A tyrosine on one strand of the target, a DUF961 domain-containing protein from Eubacteriales, lay against a cluster of hydrophobic side chains from the starting nanobody. All structures here were computed, and every effect described came from a model's assessment of the predicted interface, not from a measurement.

Target sequence: MSKLVGFRRFTSKKNGKDYCVAEVVTPFNQRELNAGAVGSKTEQVFMPENQYDLLKTSDIGKELQFDYELSGGRAYLVNVTVK

Starting nanobody sequence: EVQLVESGGGLVQPGGSLRLSCAASGFIKNIFITAWYRQAPGKGRELVAGIFVLGVTIYADSVKGRFTISRDNAKNTLYLQMNSLRPEDTAVYYCAAEQKDFDRPGEDYIYWGQGTLVTVSS

A model of the two together, with the target as the first chain:
Amino acid sequence: MSKLVGFRRFTSKKNGKDYCVAEVVTPFNQRELNAGAVGSKTEQVFMPENQYDLLKTSDIGKELQFDYELSGGRAYLVNVTVK
Amino acid sequence: EVQLVESGGGLVQPGGSLRLSCAASGFIKNIFITAWYRQAPGKGRELVAGIFVLGVTIYADSVKGRFTISRDNAKNTLYLQMNSLRPEDTAVYYCAAEQKDFDRPGEDYIYWGQGTLVTVSS
């Protein structure tokens, strides 16, 4: 379960392309808690290119669902759903 | 420097099992996925199983129900339990960690191990 806590759009100076990064929190799993983790872990996720306009301020705190696909022998994040 | 070292490969009869291990040294920032890939003779490298940073696992259709990926964070080790092995599973298996650079997009990097050979033959 990953909850949205922020997101940002920017243009890379290196390649001129636009990007969108979601900031999410997820619970530590039981192994991590047993090793002394407290609170939630944070992760950054590049949004799929066709979904840069998906996230809105009203979505802060909502759960995100991530769909991945295999293509060309590699894995990609292909779709994000706001629940 | 980050290094990934695979072990556990070998020769096994059809229907047999093997457990692959991948020990990581060093720290990899901003992991997207840690995964096992394989490359059979004359074929491209393909993802077999992966654990995304957000905890989702993914499997190639050809191994679903037979292979299980897992991770021991205390040992910094990735595992692949391979059951019901078939001759078509014969390949060099590689451990990999794909890094994303959120400050310099487009400079993603994949760390690769050297590979461990699995041969399934009677």
């Amino acid at each position: 379960m990953s909850k949205l806590v922020g997101f940002r759009r920017f243009t890379s100076k290196k390649n001129g392309k636009d990007y969108c990064v979601a900031e999410v929190v997820t619970p530590f799993n039981q192994r991590e808690l047993n090793a002394g983790a407290v609170g939630s872990k944070t992760e950054q996720v590049f949004m799929p290119e066709n979904q840069y306009d998906l996230l809105k301020t009203s979505d802060i705190g909502k759960e995100l669902q991530f769909d991945y696909e295999l293509s060309g022998g590699r894995a990609y994040l292909v779709n994000v759903t706001v629940k | 420097e980050v290094q990934l070292v695979e072990s556990g490969g070998g020769l096994v009869q059809p229907g047999g099992s093997l457990r692959l291990s991948c020990a990581a040294s060093g720290f990899i920032k901003n992991i997207f996925i840690t995964a096992w890939y394989r490359q059979a003779p004359g074929k491209g490298r393909e993802l077999v199983a992966g654990i995304f940073v957000l905890g989702v696992t993914i499997y190639a259709d050809s191994v679903k129900g037979r292979f299980t990926i897992s991770r021991d964070n205390a040992k910094n080790t990735l595992y692949l339990q391979m059951n019901s092995l078939r001759p078509e599973d014969t390949a060099v298996y590689y451990c990999a960690a794909e890094q994303k650079d959120f400050d310099r997009p487009g400079e993603d990097y994949i760390y690769w191990g050297q590979g461990t050979l699995v041969t399934v033959s009677s």

Numbering is sequential along each chain and follows no antibody scheme. The tyrosine was target Y68, contacted by binder F32 in CDR1 and by F52, V56 and I58 in CDR2. The binder's CDR3 covered a second patch around target F46 and formed salt bridges with target K14 and R74. Every change below was made in the binder, on the current lead, meaning the best design up to that point.

## Mutant 1

The first change was K to V at position 100, in CDR3, where the lysine had rested against target F46. Compared with the starting design, this mutant was predicted to have reduced affinity for the target. It could not be placed on the target with confidence, so its contacts were unknown. A short, branched valine may have lacked the reach that let lysine lay its carbon chain along the aromatic ring. The starting design remained the current lead.

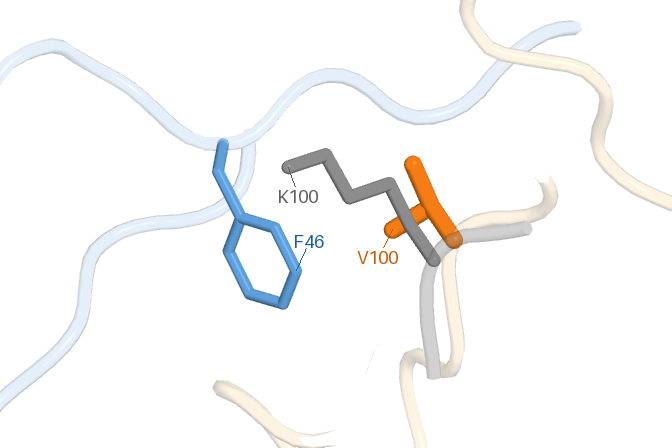
K to V at position 100 is shown beside target F46, with the old side chain in gray, the new one in orange and the target in blue. Dashes in these pictures mark polar contacts in a single prediction; the text follows the consensus of the predictions, so the two can differ.

## Mutant 2

This mutant combined V to S at position 53, in CDR2, with K to R at position 100. The valine had leaned on target E43, and the lysine on target F46. The prediction marked it as probably a better binder, and both changes were carried forward.

Binder S53 only grazed target K41 and E43. Binder R100 kept the contact with target F46 despite lying near the like charge of target R74, and binder P105 gained a contact with target S12. A small polar serine plausibly suited its charged neighbors, while arginine retained the length that valine had lacked at position 100. Neither change could be credited alone.

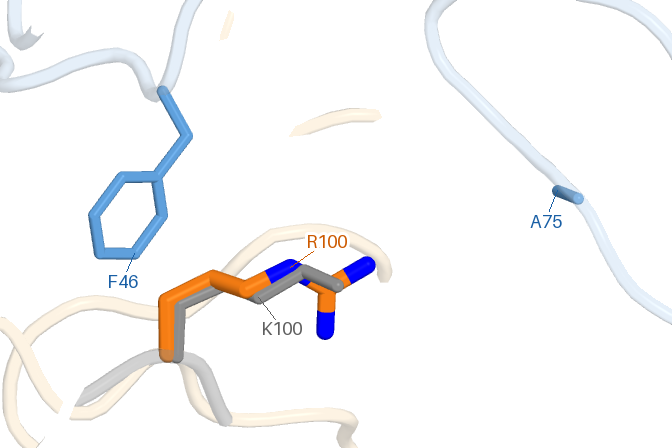
K to R at position 100 is shown with target F46 and A75.

## Mutant 3

Next came S to R at position 53, where the serine had made only light contact with target K41 and E43. Incorporating this change was expected to reduce affinity sharply. No reliable binding mode emerged, and the serine stayed. Although arginine could in principle pair with target E43, its bulk or its repulsion from target K41 may have mattered more.

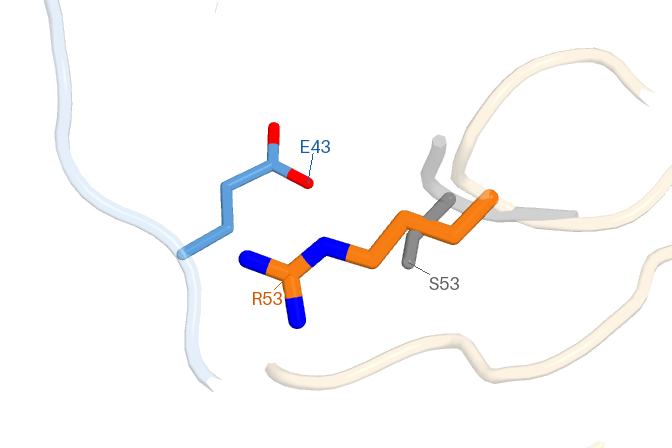
S to R at position 53 is shown with target E43.

## Mutant 4

Three changes came together: S to N at position 53, L to K at position 54 and D to E at position 108. In CDR2, the serine had brushed target K41 and E43, and the leucine had lain against target E43 and F66. In CDR3, the aspartate had formed a salt bridge with target R74.

With these changes introduced, the predicted affinity fell steeply, and none was kept. The modelled complex was too uncertain to interpret. Placing a charged lysine against target F66 could have been costly, but either of the other changes might have contributed.

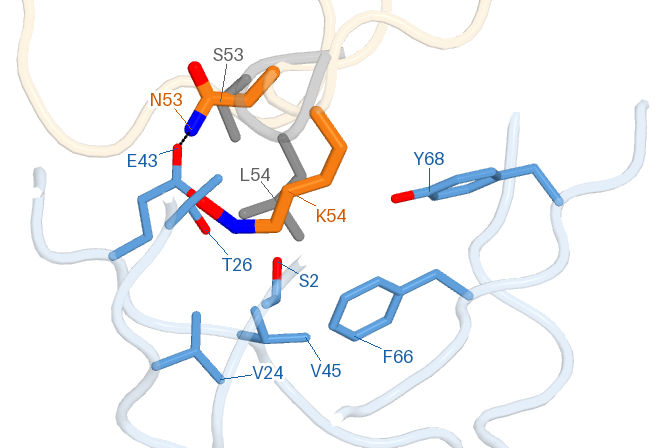
L to K at position 54 and S to N at position 53 are shown with target S2, V24, T26, E43, V45, F66 and Y68.

## Mutant 5

N to S at position 30, in CDR1, was paired with I to Y at position 58, in CDR2. The asparagine had just reached target Q44, while the isoleucine had lain along target Y68, E69 and L70. Compared with the current lead, the pair was predicted to reduce affinity greatly and was dropped. No dependable pose was found. Position 58 seemed the likelier cause, since it had more packing to lose.

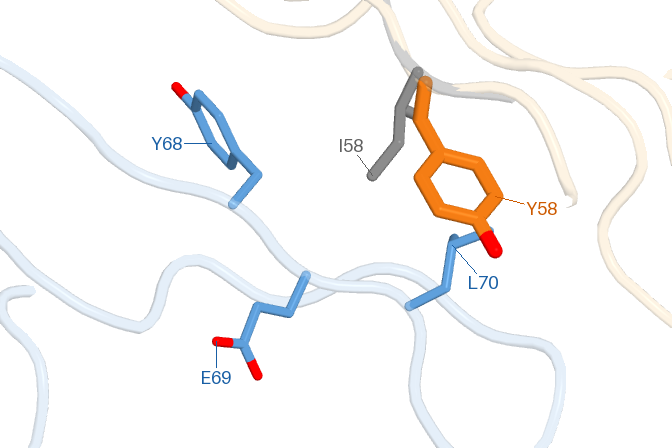
I to Y at position 58 is shown with target Y68, E69 and L70, with the mutant laid onto the earlier design's pose.

## Mutant 6

Here I to Y at position 58 accompanied F to I at position 52. Both original CDR2 residues had touched target Y68, with the isoleucine also meeting target E69 and L70 and the phenylalanine meeting target A75. By the computed ranking, this was probably a much worse binder, and the current lead stood. The mutant's placement was unresolved. Reshaping two neighbors of the same tyrosine may have spoiled the fit around it.

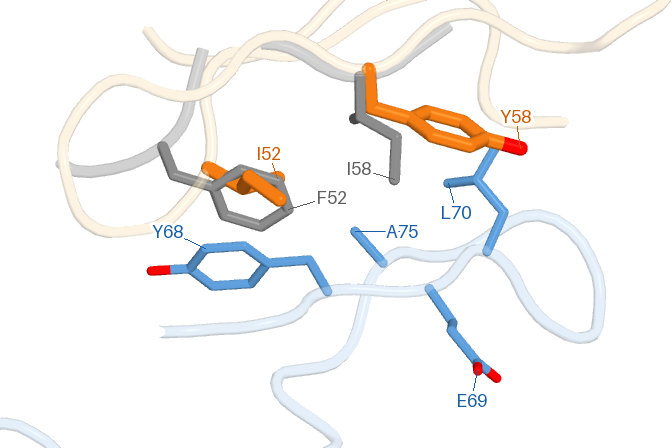
I to Y at position 58 and F to I at position 52 are overlaid on the earlier design's pose, with target Y68, E69, L70 and A75.

## Mutant 7

The changes were N to L at position 30, F to M at position 52 and S to Y at position 53. The phenylalanine had sat against target Y68 and A75, whereas the asparagine had only skimmed target Q44, and the serine target K41 and E43. Incorporating all three was predicted to cut affinity severely, so they were set aside. No contacts could be assigned. Losing a ring at position 52 and crowding one into position 53 were both plausible causes.

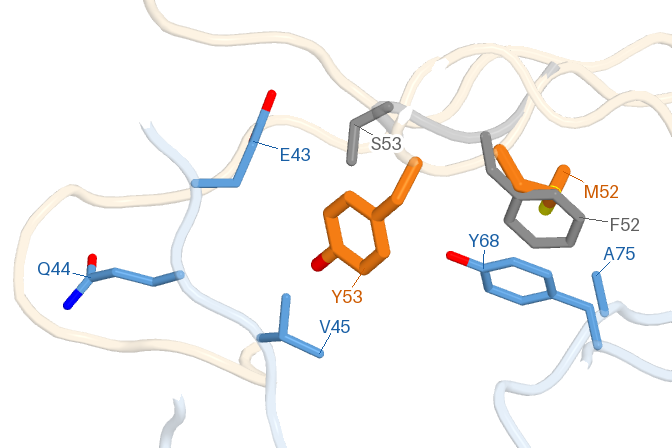
S to Y at position 53 and F to M at position 52 are overlaid on the earlier design's pose, with target E43, Q44, V45, Y68 and A75.

## Mutant 8

This mutant carried F to W at position 52 and S to N at position 53, replacing the ring next to target Y68 and A75 and the serine near target K41 and E43. With the pair introduced, the modelled affinity dropped far below that of the current lead, which was retained. The model offered no trustworthy arrangement. Tryptophan preserved aromatic character but may have been too large, although the asparagine, also present in mutant 4, could equally have been responsible.

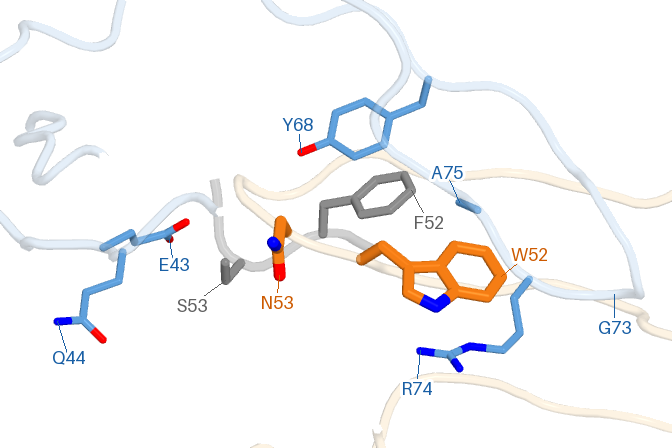
F to W at position 52 and S to N at position 53 are shown with target E43, Q44, Y68, G73, R74 and A75.

## Mutant 9

T to E at position 34, in CDR1, came with S to G at position 53. The threonine had made no consistent contact with the target, and the serine had lightly touched target K41 and E43. Relative to the current lead, these changes were predicted to weaken binding greatly, and neither was kept. The pose was uncertain, and the earlier contacts did not explain the loss. A new charge or a more flexible backbone might have disturbed the binder's own loops.

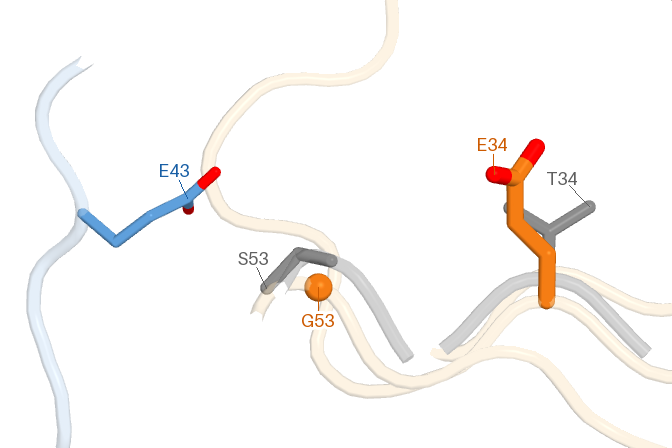
S to G at position 53 and T to E at position 34 are shown with target E43.

## Mutant 10

S to R at position 53 was joined by two CDR3 changes, E to F at position 98 and F to L at position 102. The serine had grazed target K41 and E43, the glutamate had formed a salt bridge with target R74, and the phenylalanine had covered target V21, Q44 and F46.

The prediction pointed to a much poorer binder, with no credible pose, and the mutant was discarded. Arginine at position 53 had already caused a large predicted loss alone, so little could be inferred about the other two changes, although phenylalanine at position 98 could not have kept the salt bridge.

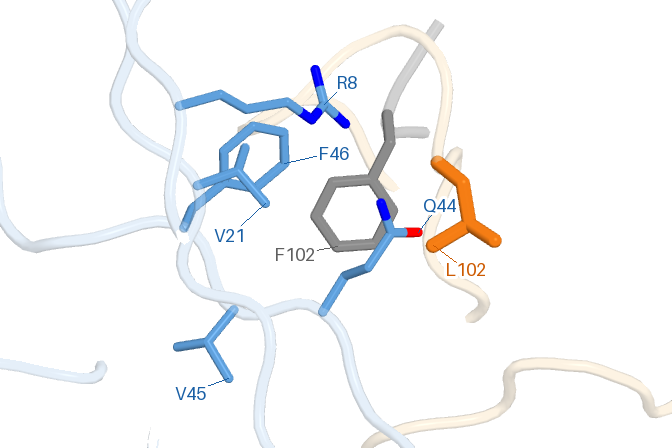
F to L at position 102 is overlaid on the earlier design's pose, with target R8, V21, Q44, V45 and F46.

## Mutant 11

Two rings were exchanged, by F to H at position 52 and F to H at position 102. The first had contacted target Y68 and A75, and the second target V21, Q44 and F46. Incorporating both histidines was expected to lower affinity markedly, and the current lead stayed. The binding geometry was left undetermined. Histidine's smaller, more polar ring may have matched one or both of these largely hydrophobic patches poorly.

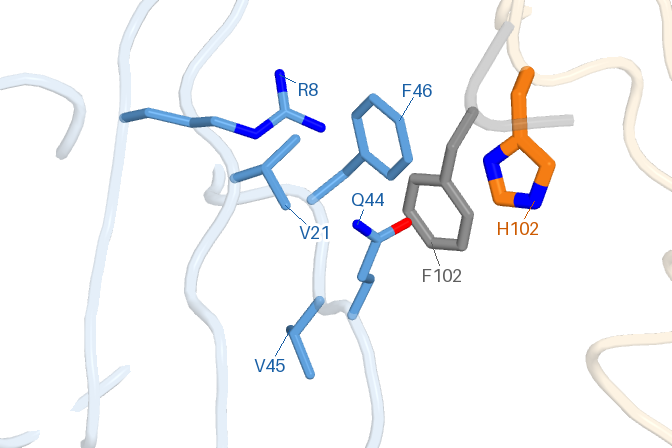
F to H at position 102 is shown with target R8, V21, Q44, V45 and F46.

## Mutant 12

I to Y at position 58 was now made alone, replacing the isoleucine that lay along target Y68, E69 and L70. With the tyrosine introduced, the computed affinity fell a long way, and the change was rejected. The model could not settle the mutant on the target, perhaps because a broad, rigid ring did not fit against this strand. This change alone could have accounted for mutants 5 and 6, though that did not show their other changes to be harmless.

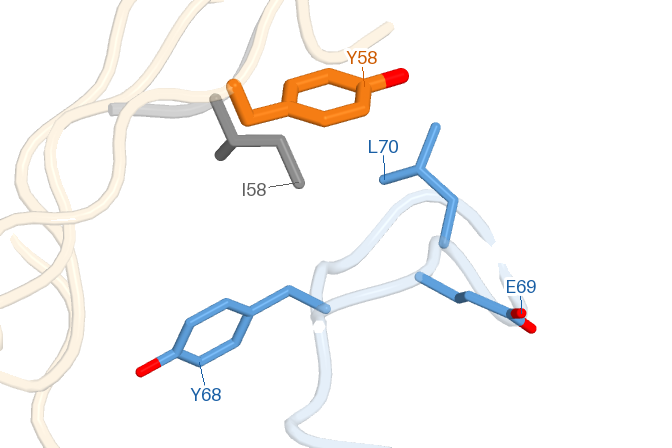
I to Y at position 58 is shown with target Y68, E69 and L70.

## Mutant 13

The next change was V to P at position 56, in CDR2, where the valine had rested on target Y68. Compared with the current lead, it was predicted to enhance affinity for the target, and it was carried forward. The proline touched the same tyrosine, so the contacts alone did not explain the gain. Because proline restricts the backbone, it may have held CDR2 in a suitable shape while still offering a nonpolar surface.

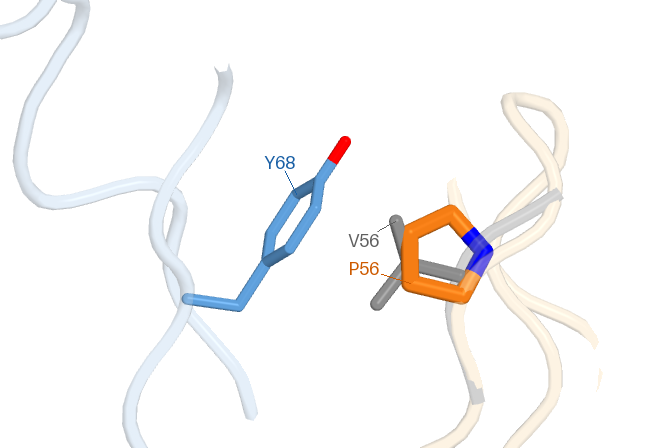
V to P at position 56 is shown with target Y68.

## Mutant 14

This mutant combined I to K at position 58, R to S at position 100 and F to S at position 102. The isoleucine had contacted target Y68, E69 and L70, the arginine had lain on target F46 near R74, and the phenylalanine had covered target V21, Q44 and F46. The model rated the combination as probably neutral, and the current lead was kept.

Binder K58 still met target Y68 and L70, and binder S100 still met target F46. Binder S102 touched target F10 and hydrogen-bonded to target R8 and Q44, with a backbone hydrogen bond to the latter as well. Elsewhere, binder N30 settled against target Q44 and hydrogen-bonded to its backbone, and binder F32 reached target A75, but binder E98 lost its salt bridge with target R74. The new contacts may have offset the lost ones. In this setting, at least, position 100 did not require a long side chain, so valine's branched shape may have been the greater problem in mutant 1.

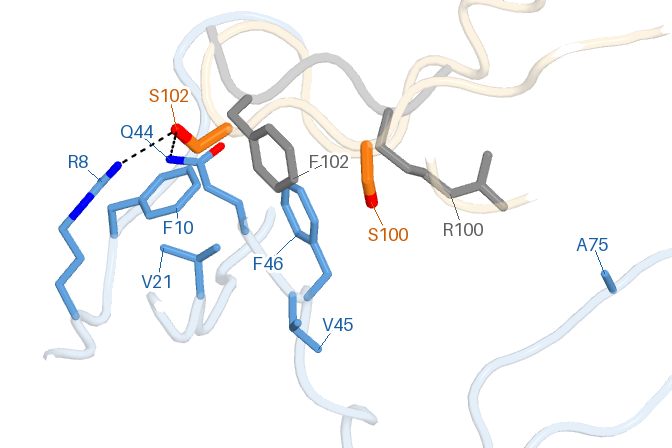
F to S at position 102 and R to S at position 100 are shown with target R8, F10, V21, Q44, V45, F46 and A75.

## Mutant 15

F to I at position 52 was made by itself, removing the ring that lay against target Y68 and A75. Incorporating isoleucine was predicted to reduce affinity drastically, so the phenylalanine stayed. No convincing complex was obtained. Hydrophobicity alone seemed insufficient here, and the methionine, tryptophan and histidine mutants were also consistent with a need for phenylalanine's particular size and flat, nonpolar face.

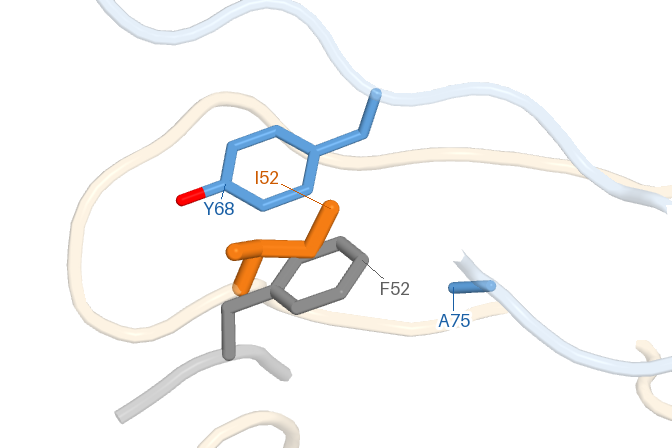
F to I at position 52 is shown with target Y68 and A75.

## Mutant 16

The changes were I to R at position 58, F to P at position 102 and I to F at position 110. Binder I58 had lain along target Y68, E69 and L70, and binder F102 over target V21, Q44 and F46, while binder I110, in CDR3, had scarcely reached target R74. With these changes introduced, the predicted affinity rose, and all three were carried forward.

Binder R58 pressed against target Y68 and L70 and added a hydrogen bond to the tyrosine's backbone. Binder P102 kept its predecessor's partners, and binder F110 lay against target R74. Binder N30 gained a hydrogen bond to target Q44, and binder F32 a contact with target A75. In the framework, binder L47 traded its backbone hydrogen bond with target G73 for packing, while binder P105 lost touch with target S12.

Like lysine, arginine probably fitted position 58 because its flexible chain could follow the strand where tyrosine could not. Proline may have stiffened CDR3, and the new phenylalanine may have formed a cation–π interaction with target R74. Their separate contributions remained unknown.

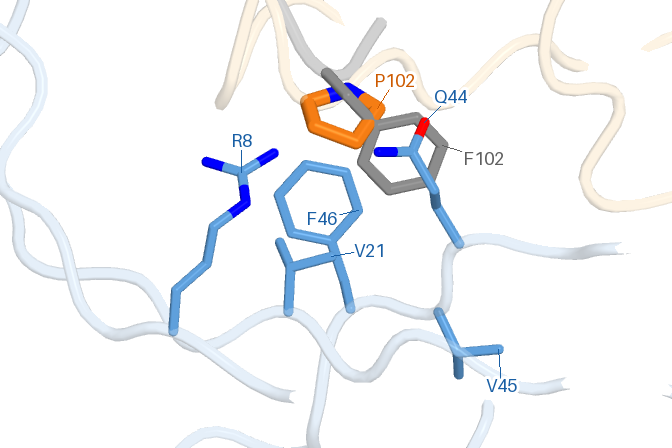
F to P at position 102 is shown with target R8, V21, Q44, V45 and F46.

## Mutant 17

P to A at position 56, E to K at position 98 and P to A at position 102 were made together. The first proline had touched target Y68, the glutamate had paired with target R74, and the second proline had touched target V21, Q44 and F46. Against the current lead, the set was predicted to reduce affinity greatly and was not adopted. Its contacts could not be read reliably. Reversing the charge beside target R74 was a likely cost, though loosening either loop could also have mattered.

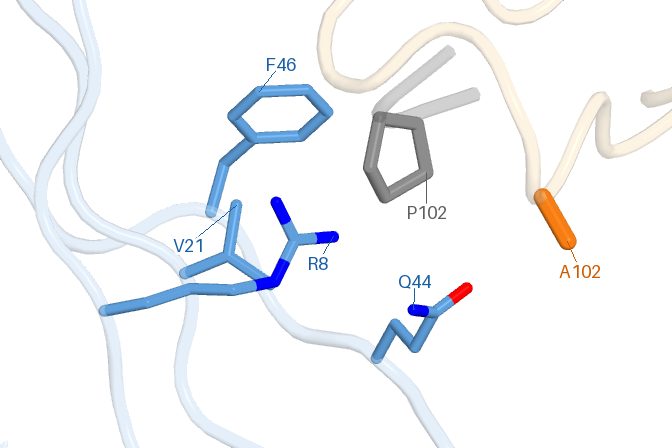
P to A at position 102 is overlaid on the earlier design's pose, with target R8, V21, Q44 and F46.

## Mutant 18

F to V at position 52 was paired with E to D at position 98, shortening both the residue against target Y68 and A75 and the one bridging to target R74. The computation marked this as probably a far weaker binder, and the current lead was unchanged. No well-defined pose resulted. Valine probably shared isoleucine's shortcomings at position 52, and aspartate may have kept the charge without the necessary reach.

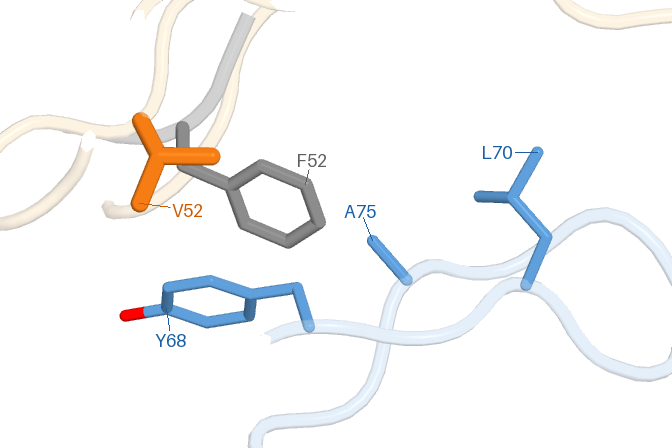
F to V at position 52 is shown with target Y68, L70 and A75.

## The resulting design

Mutant 16 was the best design overall and was predicted to bind far better than the start, with moderate confidence in its modelled interface. It differed from the starting nanobody by carrying S53, P56, R58, R100, P102 and F110.

Final sequence: EVQLVESGGGLVQPGGSLRLSCAASGFIKNIFITAWYRQAPGKGRELVAGIFSLGPTRYADSVKGRFTISRDNAKNTLYLQMNSLRPEDTAVYYCAAEQRDPDRPGEDYFYWGQGTLVTVSS

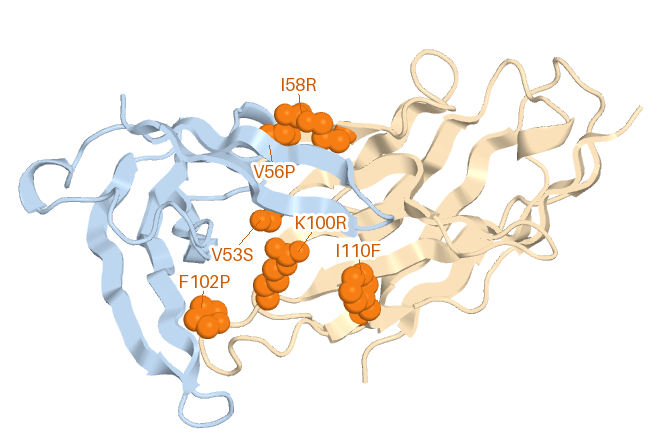
The whole final complex is shown with the target in pale blue, the binder in pale orange and the side chains that differ from the start as orange spheres.

The predictions favored a binder that enclosed target Y68 with closely fitted side chains: phenylalanine at positions 32 and 52, proline at 56 and a nonaromatic chain at 58, where arginine could also bond to the target backbone. Binder L47 and L54 extended this surface to target L70 and F66, and a small serine was preferred at position 53. Of these choices, phenylalanine at 52 and proline at 56 had especially direct support from single changes.

In CDR3, the favored design covered target F46 with arginine at position 100 and prolines at 102 and 105, although serines at 100 and 102 were tolerated in one combination. It met target R74 with acidic residues at 98 and 108 and an aromatic ring at 110, and target K14 with glutamate at 107. These preferences rested on modelled contacts and grouped changes.

The predictions argued most clearly against isoleucine at position 52, arginine at 53 and tyrosine at 58, and less strongly against valine at 100. Every other replacement of binder F52, S53 or E98 also came with a large predicted loss, though always alongside further changes.